# Side-chain changes in a minibinder against 4-carboxymuconolactone decarboxylase

The starting design is a helical minibinder of 79 residues, and it has no reliably predicted way of sitting on its target, bacterial 4-carboxymuconolactone decarboxylase. Every structure and binding outcome described here is computed rather than measured.

Target sequence: MDEKQRYAEGMQVRRAVLGDAHVDRSLENLTPFNEEFQEMITRHAWGDIWTRPGLPRHTRSLITISMLIGMNHAEELKMHLKAARNNGVTRDEIKELLMHSAIYCGIPAANAAFHLAASVWDEIGVESL

Starting binder: RTVREEDLSKSARAHLRILARVLGVSYERAVRRVVVEIQAAAREAPPDATQREIQNAGFDRYYRKLPRELRRADRRGRR

Structure prediction before any mutation:
Amino acid sequence: MDEKQRYAEGMQVRRAVLGDAHVDRSLENLTPFNEEFQEMITRHAWGDIWTRPGLPRHTRSLITISMLIGMNHAEELKMHLKAARNNGVTRDEIKELLMHSAIYCGIPAANAAFHLAASVWDEIGVESL
Amino acid sequence: RTVREEDLSKSARAHLRILARVLGVSYERAVRRVVVEIQAAAREAPPDATQREIQNAGFDRYYRKLPRELRRADRRGRR
């Protein structure tokens, strides 16, 4: 019972964090090879962690972005930079996060993240505010 | 008259395939359960609601009922 309910809550949070269009594209791209892994992510990342009341989604988004910079996970970082506005994270807050990351992740990683963030905003934020 | 499986978007059908696995039921049973909620969402929807909005509202309606349905099924399914 909790596992099925965790999936349901996870899918609702996943859509709220990443946006319906992104989630719909991800669902359309599922294959037998990867769909169980995606179920697991929906349960555990979205249903188990992102639903915890101890930190708001805004804070969780900042933490996630910071970890992805430090671990050099560029594709996942791009996804979460795109999602940041859905979580109430502003461009000014991303700038502050990137400045902070230079100290703890190193200048090369922060520089790459600055370029990636600018690229994301050119892609999505040019016409929206 | 009603929303049917063939009226669902590709993403809604893909969602139902996974949901069927999660619930341990056939695809057709998952469709039947969720389509009822999509039809209800369509009747309640504002005139300008999109197909995506209506279908997602239907999934949300179904998920809200799921804890009670799982508890009822659990009691009946104990062996």

Each step alters the best design so far, called the reference, and is compared with it. At first, the reference is the starting design.

1. What happens with H15R, in the binder's first helix, where the histidine has no known partners? The variant ranks worse and is set aside. Neither version settles into a trustworthy position on the target, so contacts cannot tell us why.

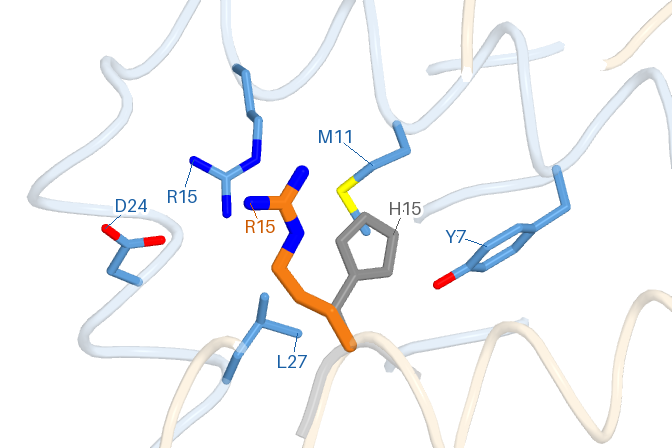
H15R, with the old side chain in gray, the new one in orange, and target residues Y7, M11, R15, D24 and L27 in blue. In every panel, a dashed line is a polar contact in that particular model; only those that persist from model to model count as bonds in the text.

2. How about S11L, which trades a small polar side chain in the same helix for a larger hydrophobic one? The predicted effect is negative. The binder's placement is still uncertain, leaving the cause open.

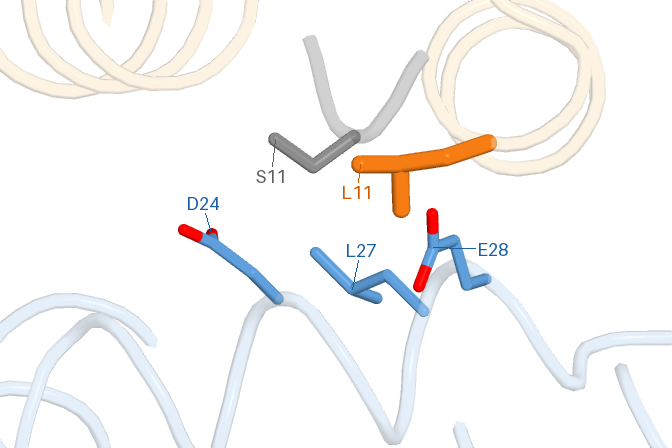
S11L beside target residues D24, L27 and E28.

3. What if K10E reverses a charge in the first helix while Y63F removes a hydroxyl in the third? Together they are predicted to be deleterious, and the starting design remains the reference. With paired changes and no dependable pose, we cannot blame either one.

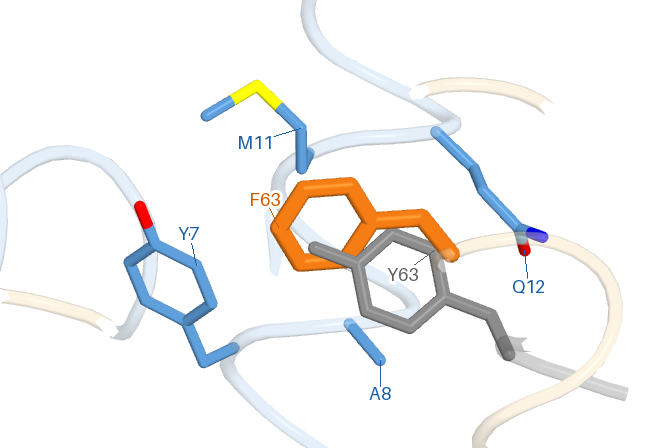
Y63F with target residues Y7, A8, M11 and Q12.

4. Does P67L matter, at a third-helix proline whose contacts are likewise unknown? Predicted affinity increases greatly, and this variant becomes the reference. The binder now has a defined pose, with L67 resting against target Q5, A8 and E9. Proline lacks the backbone amide hydrogen that helices use for hydrogen bonding, so leucine may both steady the helix and supply a surface that fits the target.

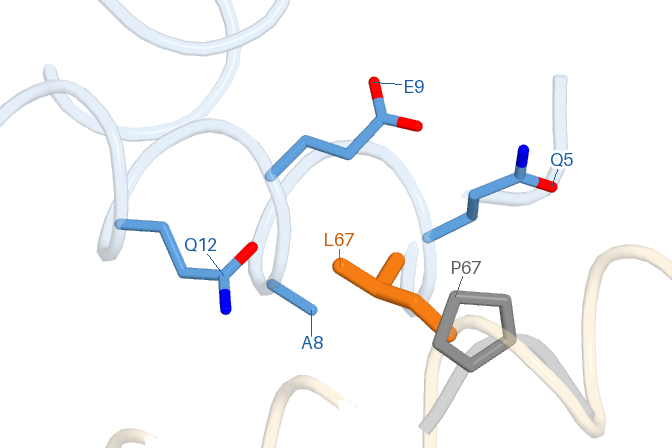
P67L, with the two binders overlaid, near target Q5, A8, E9 and Q12.

5. Binder R52 only grazes target D24, and binder R64 only grazes target Q12; what follows from R52Q and R64S together? The pair ranks better, and both are carried forward. Q52 lies against target D24 and S64 hydrogen-bonds to target Q12, although binder A14 loses touch with target L27. Shorter polar side chains may fit here more readily than long, flexible arginines, but their separate contributions are unknown.

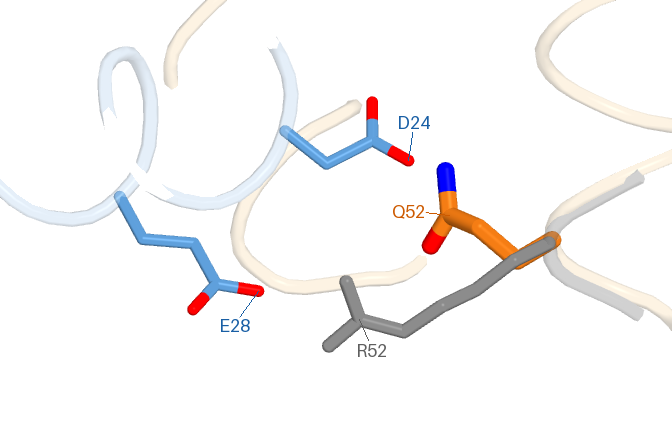
R52Q next to target D24 and E28.

6. What does Y63F do alone, now that the tyrosine lies across target Y7, A8, M11 and Q12? It is predicted to be neutral, so the reference keeps tyrosine. Phenylalanine covers the same residues, and binder H15 gains a hydrogen bond to target Y7. The hydroxyl at position 63 appears dispensable.

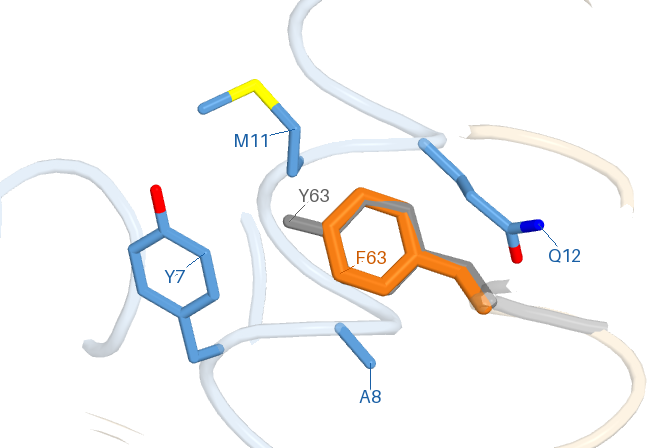
Y63F among target residues Y7, A8, M11 and Q12.

7. Binder H15 touches target M11 and L27; how does H15E fare? The predicted effect is positive, and glutamate joins the reference. It keeps both contacts and adds a salt bridge to target R15, while binder A14 meets target L27 again. Pairing with the target's positive charge is the likely benefit, which would also fit the poorer showing of arginine in step 1.

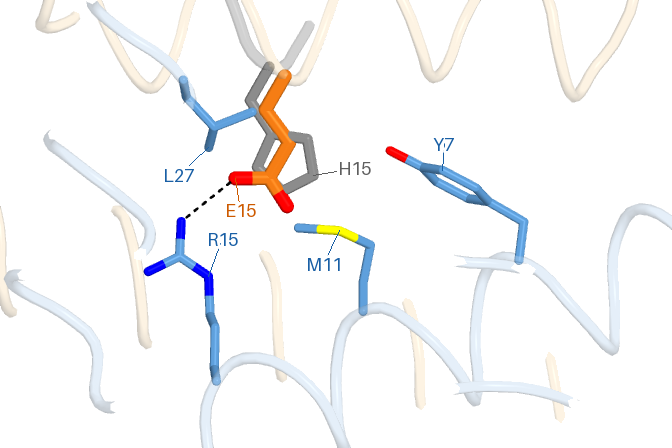
H15E with target Y7, M11, R15 and L27.

8. Binder S11 sits among target D24, L27 and E28; what would you expect of S11Y? The variant is expected to be a weaker binder. Tyrosine touches the same residues, so the contacts offer no clear explanation. Perhaps this spot suits a small side chain, in keeping with the leucine result in step 2.

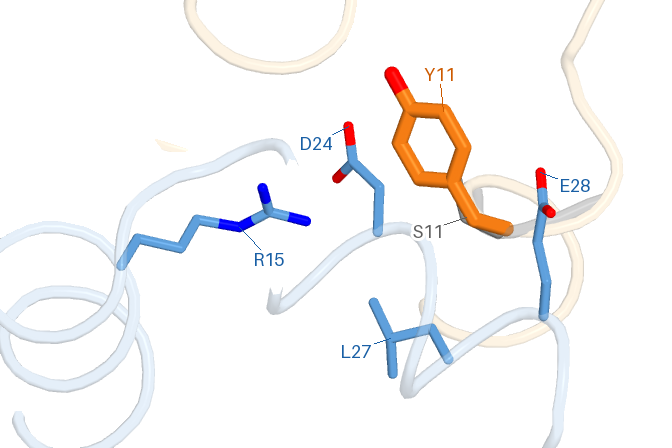
S11Y alongside target R15, D24, L27 and E28.

9. What comes of Y63S, at the tyrosine spanning target Y7, A8, M11 and Q12? Predicted affinity decreases. Serine reaches only Q12 of the target, suggesting that the ring's broad cover of the neighboring nonpolar surface is what this position contributes.

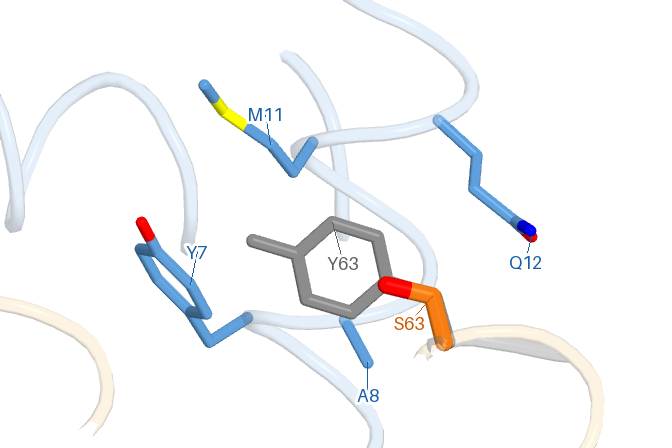
Y63S facing target Y7, A8, M11 and Q12.

10. And Y63Q, which offers a flexible amide to that same patch? This change is predicted to be deleterious. Glutamine touches target A8 and Q12 but misses Y7 and M11, and binder E15 also loses contact with target M11. Length alone seems a poor substitute for a flat, hydrophobic face.

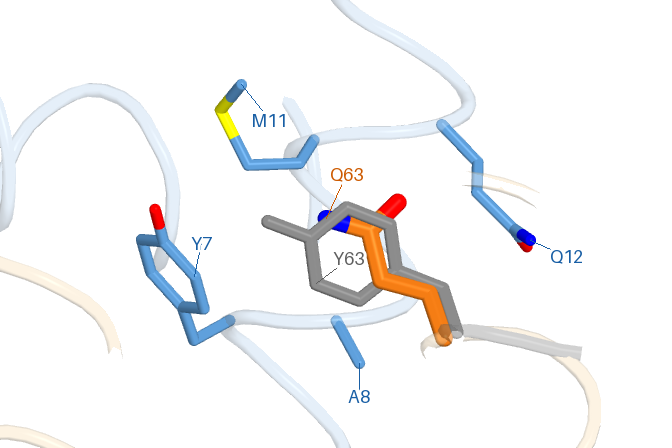
Y63Q and the target's Y7, A8, M11 and Q12.

11. Binder Q52 meets target D24, and binder L67 meets target Q5, A8 and E9; how do Q52H and L67F perform together? They rank far worse. H52 still touches target D24, but F67 retains only target Q5, and the salt bridge from binder R71 to target E9 disappears. New contacts from binder L19 to target Y7 and binder N56 to target D20 do not compensate. A poor fit of the phenyl ring is plausible, though this step does not isolate it.

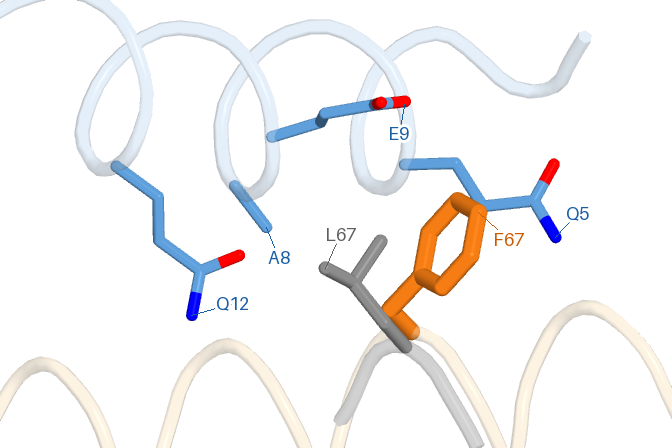
L67F near target Q5, A8, E9 and Q12.

12. With binder S11 bordered by target D24, L27 and E28, what does the positive charge of S11R bring? Predicted affinity decreases sharply. Arginine keeps those neighbors and forms a salt bridge with target D24, but it also approaches target R15, and binder A14 parts from target L27. Repulsion and crowding probably outweigh the new charge pair.

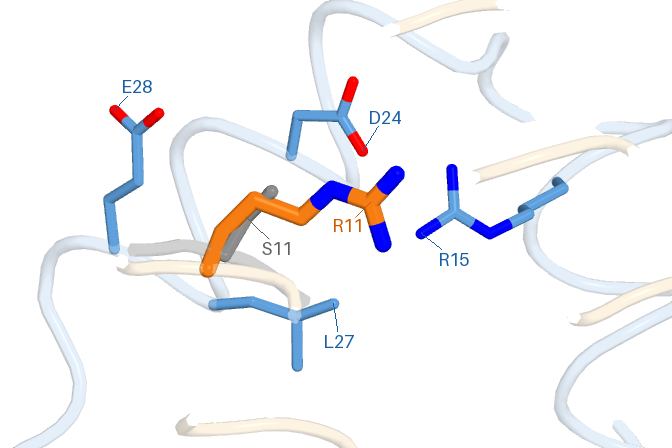
S11R amid target R15, D24, L27 and E28.

13. Binder I18 lies against target Y7, E35 and E39; what is the effect of I18A? The ranking is about the same, and isoleucine stays. Alanine retains only target E39, binder R17 loses its salt bridge to target E35, and binder L23 picks up target K4. Either the lost contacts contribute little or the new one offsets them.

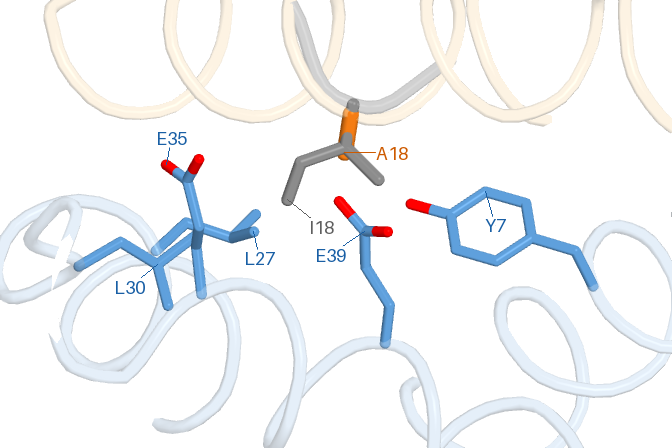
I18A with target Y7, L27, L30, E35 and E39.

14. How does the design respond to R17N, at the arginine that pairs with target E35? Predicted affinity is essentially unchanged, and the reference keeps R17. Asparagine makes no lasting contact with the target, so this salt bridge seems to be worth little, perhaps because binder R21 also pairs with target E35.

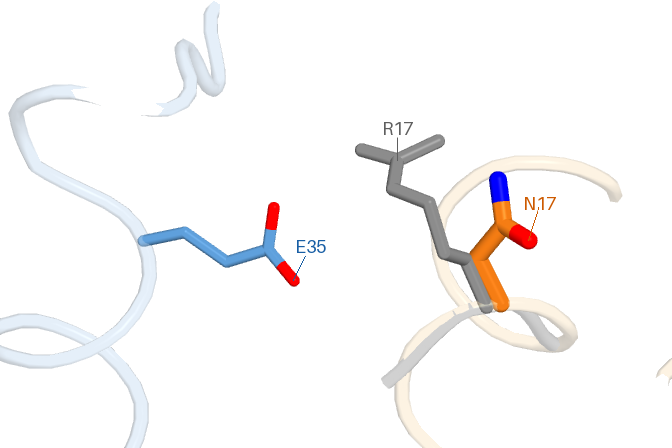
R17N beside target E35.

15. Binder N56 hydrogen-bonds to target D24; what does the extra methylene of N56Q do? The predicted effect is negative. Glutamine instead hydrogen-bonds to target R15 and touches target D20. Binder Q52 switches from packing to hydrogen bonding with target D24, and binder L19 and L23 reach target Y7 and K4, respectively. However, binder D60 loses its hydrogen bonds to target Q12, suggesting that the longer side chain unsettles a more useful polar network.

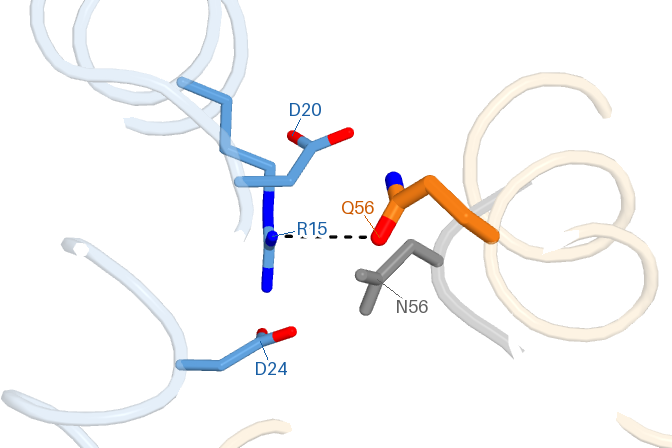
N56Q among target R15, D20 and D24.

16. What about A14M, at the alanine touching target L27? It is predicted to be neutral and is not carried forward. Methionine extends to target L30 while keeping L27, so there seems to be room here, though filling it brings no evident advantage.

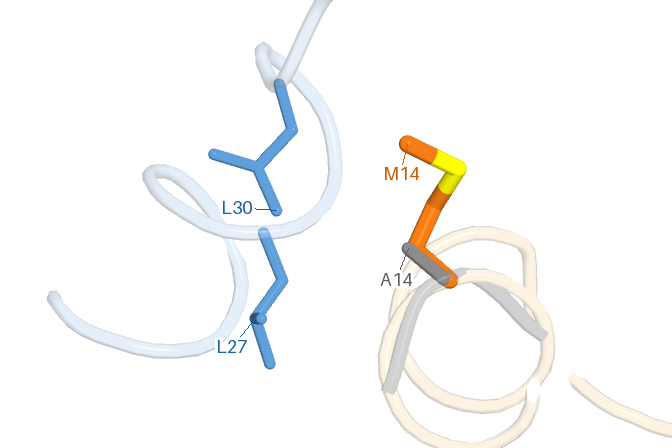
A14M next to target L27 and L30.

17. How does Y63H compare, putting a different ring where tyrosine meets target Y7, A8, M11 and Q12? It ranks worse. Histidine holds on to target A8, M11 and Q12 but loses Y7. Serine and glutamine lose that contact too, whereas phenylalanine keeps it, so a larger, less polar ring that reaches target Y7 appears to matter.

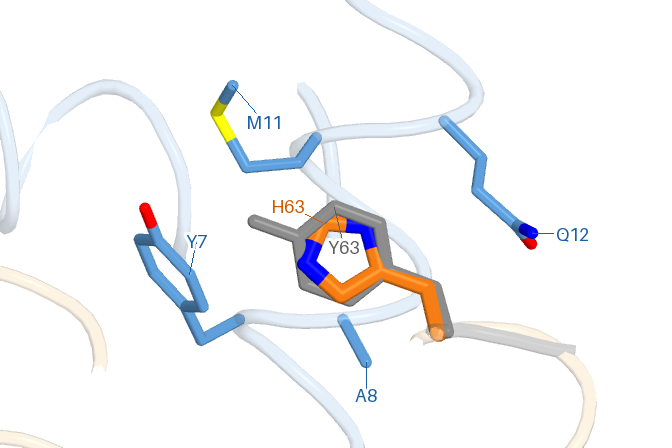
Y63H opposite target Y7, A8, M11 and Q12.

18. Returning to the isoleucine that touches target Y7, E35 and E39, what should we expect from I18F? The model points to a weaker binder. Phenylalanine keeps target Y7 and E35 and gains L27 and L30, but leaves E39, while binder R21 loses its salt bridge to target E35. The added bulk may disturb that neighboring charge pair.

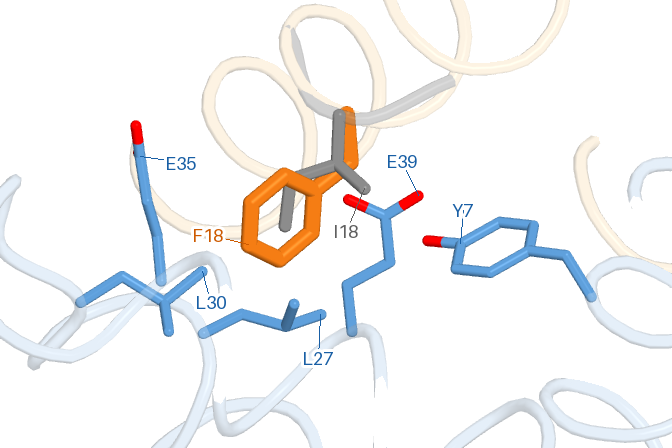
I18F alongside target Y7, L27, L30, E35 and E39.

19. Given that the same isoleucine borders the target's acidic E35 and E39, how does I18R do? Predicted affinity decreases, and the reference stands. Arginine touches target Y7, L27, L30 and E39 and hydrogen-bonds to target T42, but comes close to target R14. Binder R17 also loses its bridge to target E35. Since that loss is tolerated in steps 13 and 14, repulsion or bulk is the likelier cause.

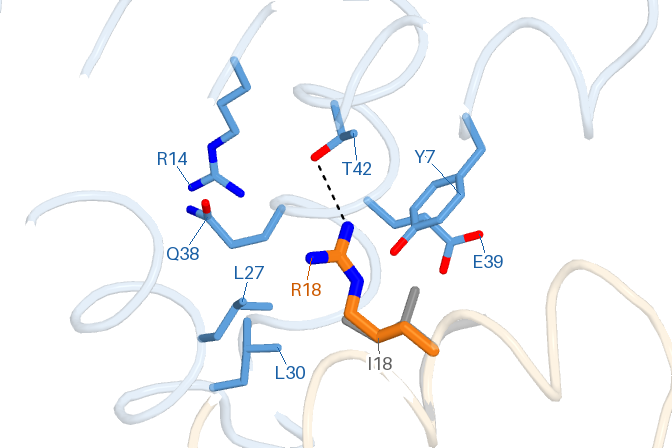
I18R with target Y7, R14, L27, L30, Q38, E39 and T42.

The best design overall is the reference from step 7, carrying H15E, R52Q, R64S and P67L. It ranks far better than the start, and its interface is predicted with confidence.

Final binder: RTVREEDLSKSARAELRILARVLGVSYERAVRRVVVEIQAAAREAPPDATQQEIQNAGFDRYYSKLLRELRRADRRGRR

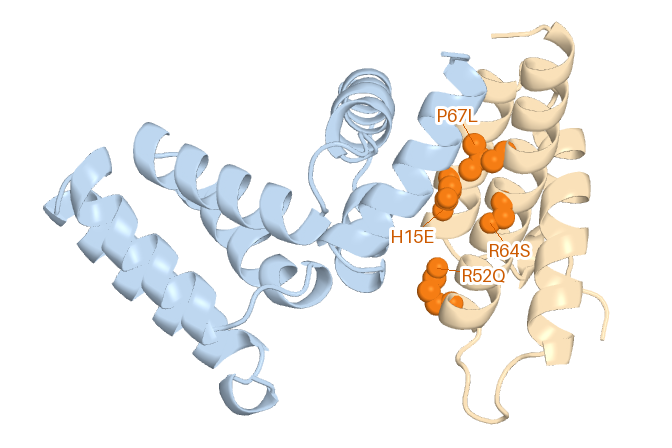
The whole final complex, with the target pale blue, the binder pale orange and the side chains that differ from the start as orange spheres.

So what does this target want from a binder? The predictions favor two helices laid against its largely helical surface. On the binder's third helix, they favor leucine at 67 against target Q5, A8 and E9, and tyrosine or phenylalanine at 63 across target Y7, A8, M11 and Q12. Compact polar side chains accompany these: binder Q52 and N56 meet target D24, and binder D60 and S64 hydrogen-bond to target Q12, although Q52 and S64 are supported only as a pair. Binder L70 rests on target K4 and Q5, and binder R71 pairs with target E9, but neither is tested directly.

On the first helix, the predictions favor glutamate at 15, opposite target R15, a small residue such as serine at 11, and isoleucine or alanine at 18. Binder R21, also untested, pairs with target E35 and E39, while positions 14 and 17 tolerate the replacements tried.

The predictions argue against proline at 67, smaller polar residues at 63, lengthening 56 to glutamine, and combining histidine at 52 with phenylalanine at 67. They also disfavor bulky residues at 11 and 18, including arginine, since the acidic patches there have the target's own arginines close by.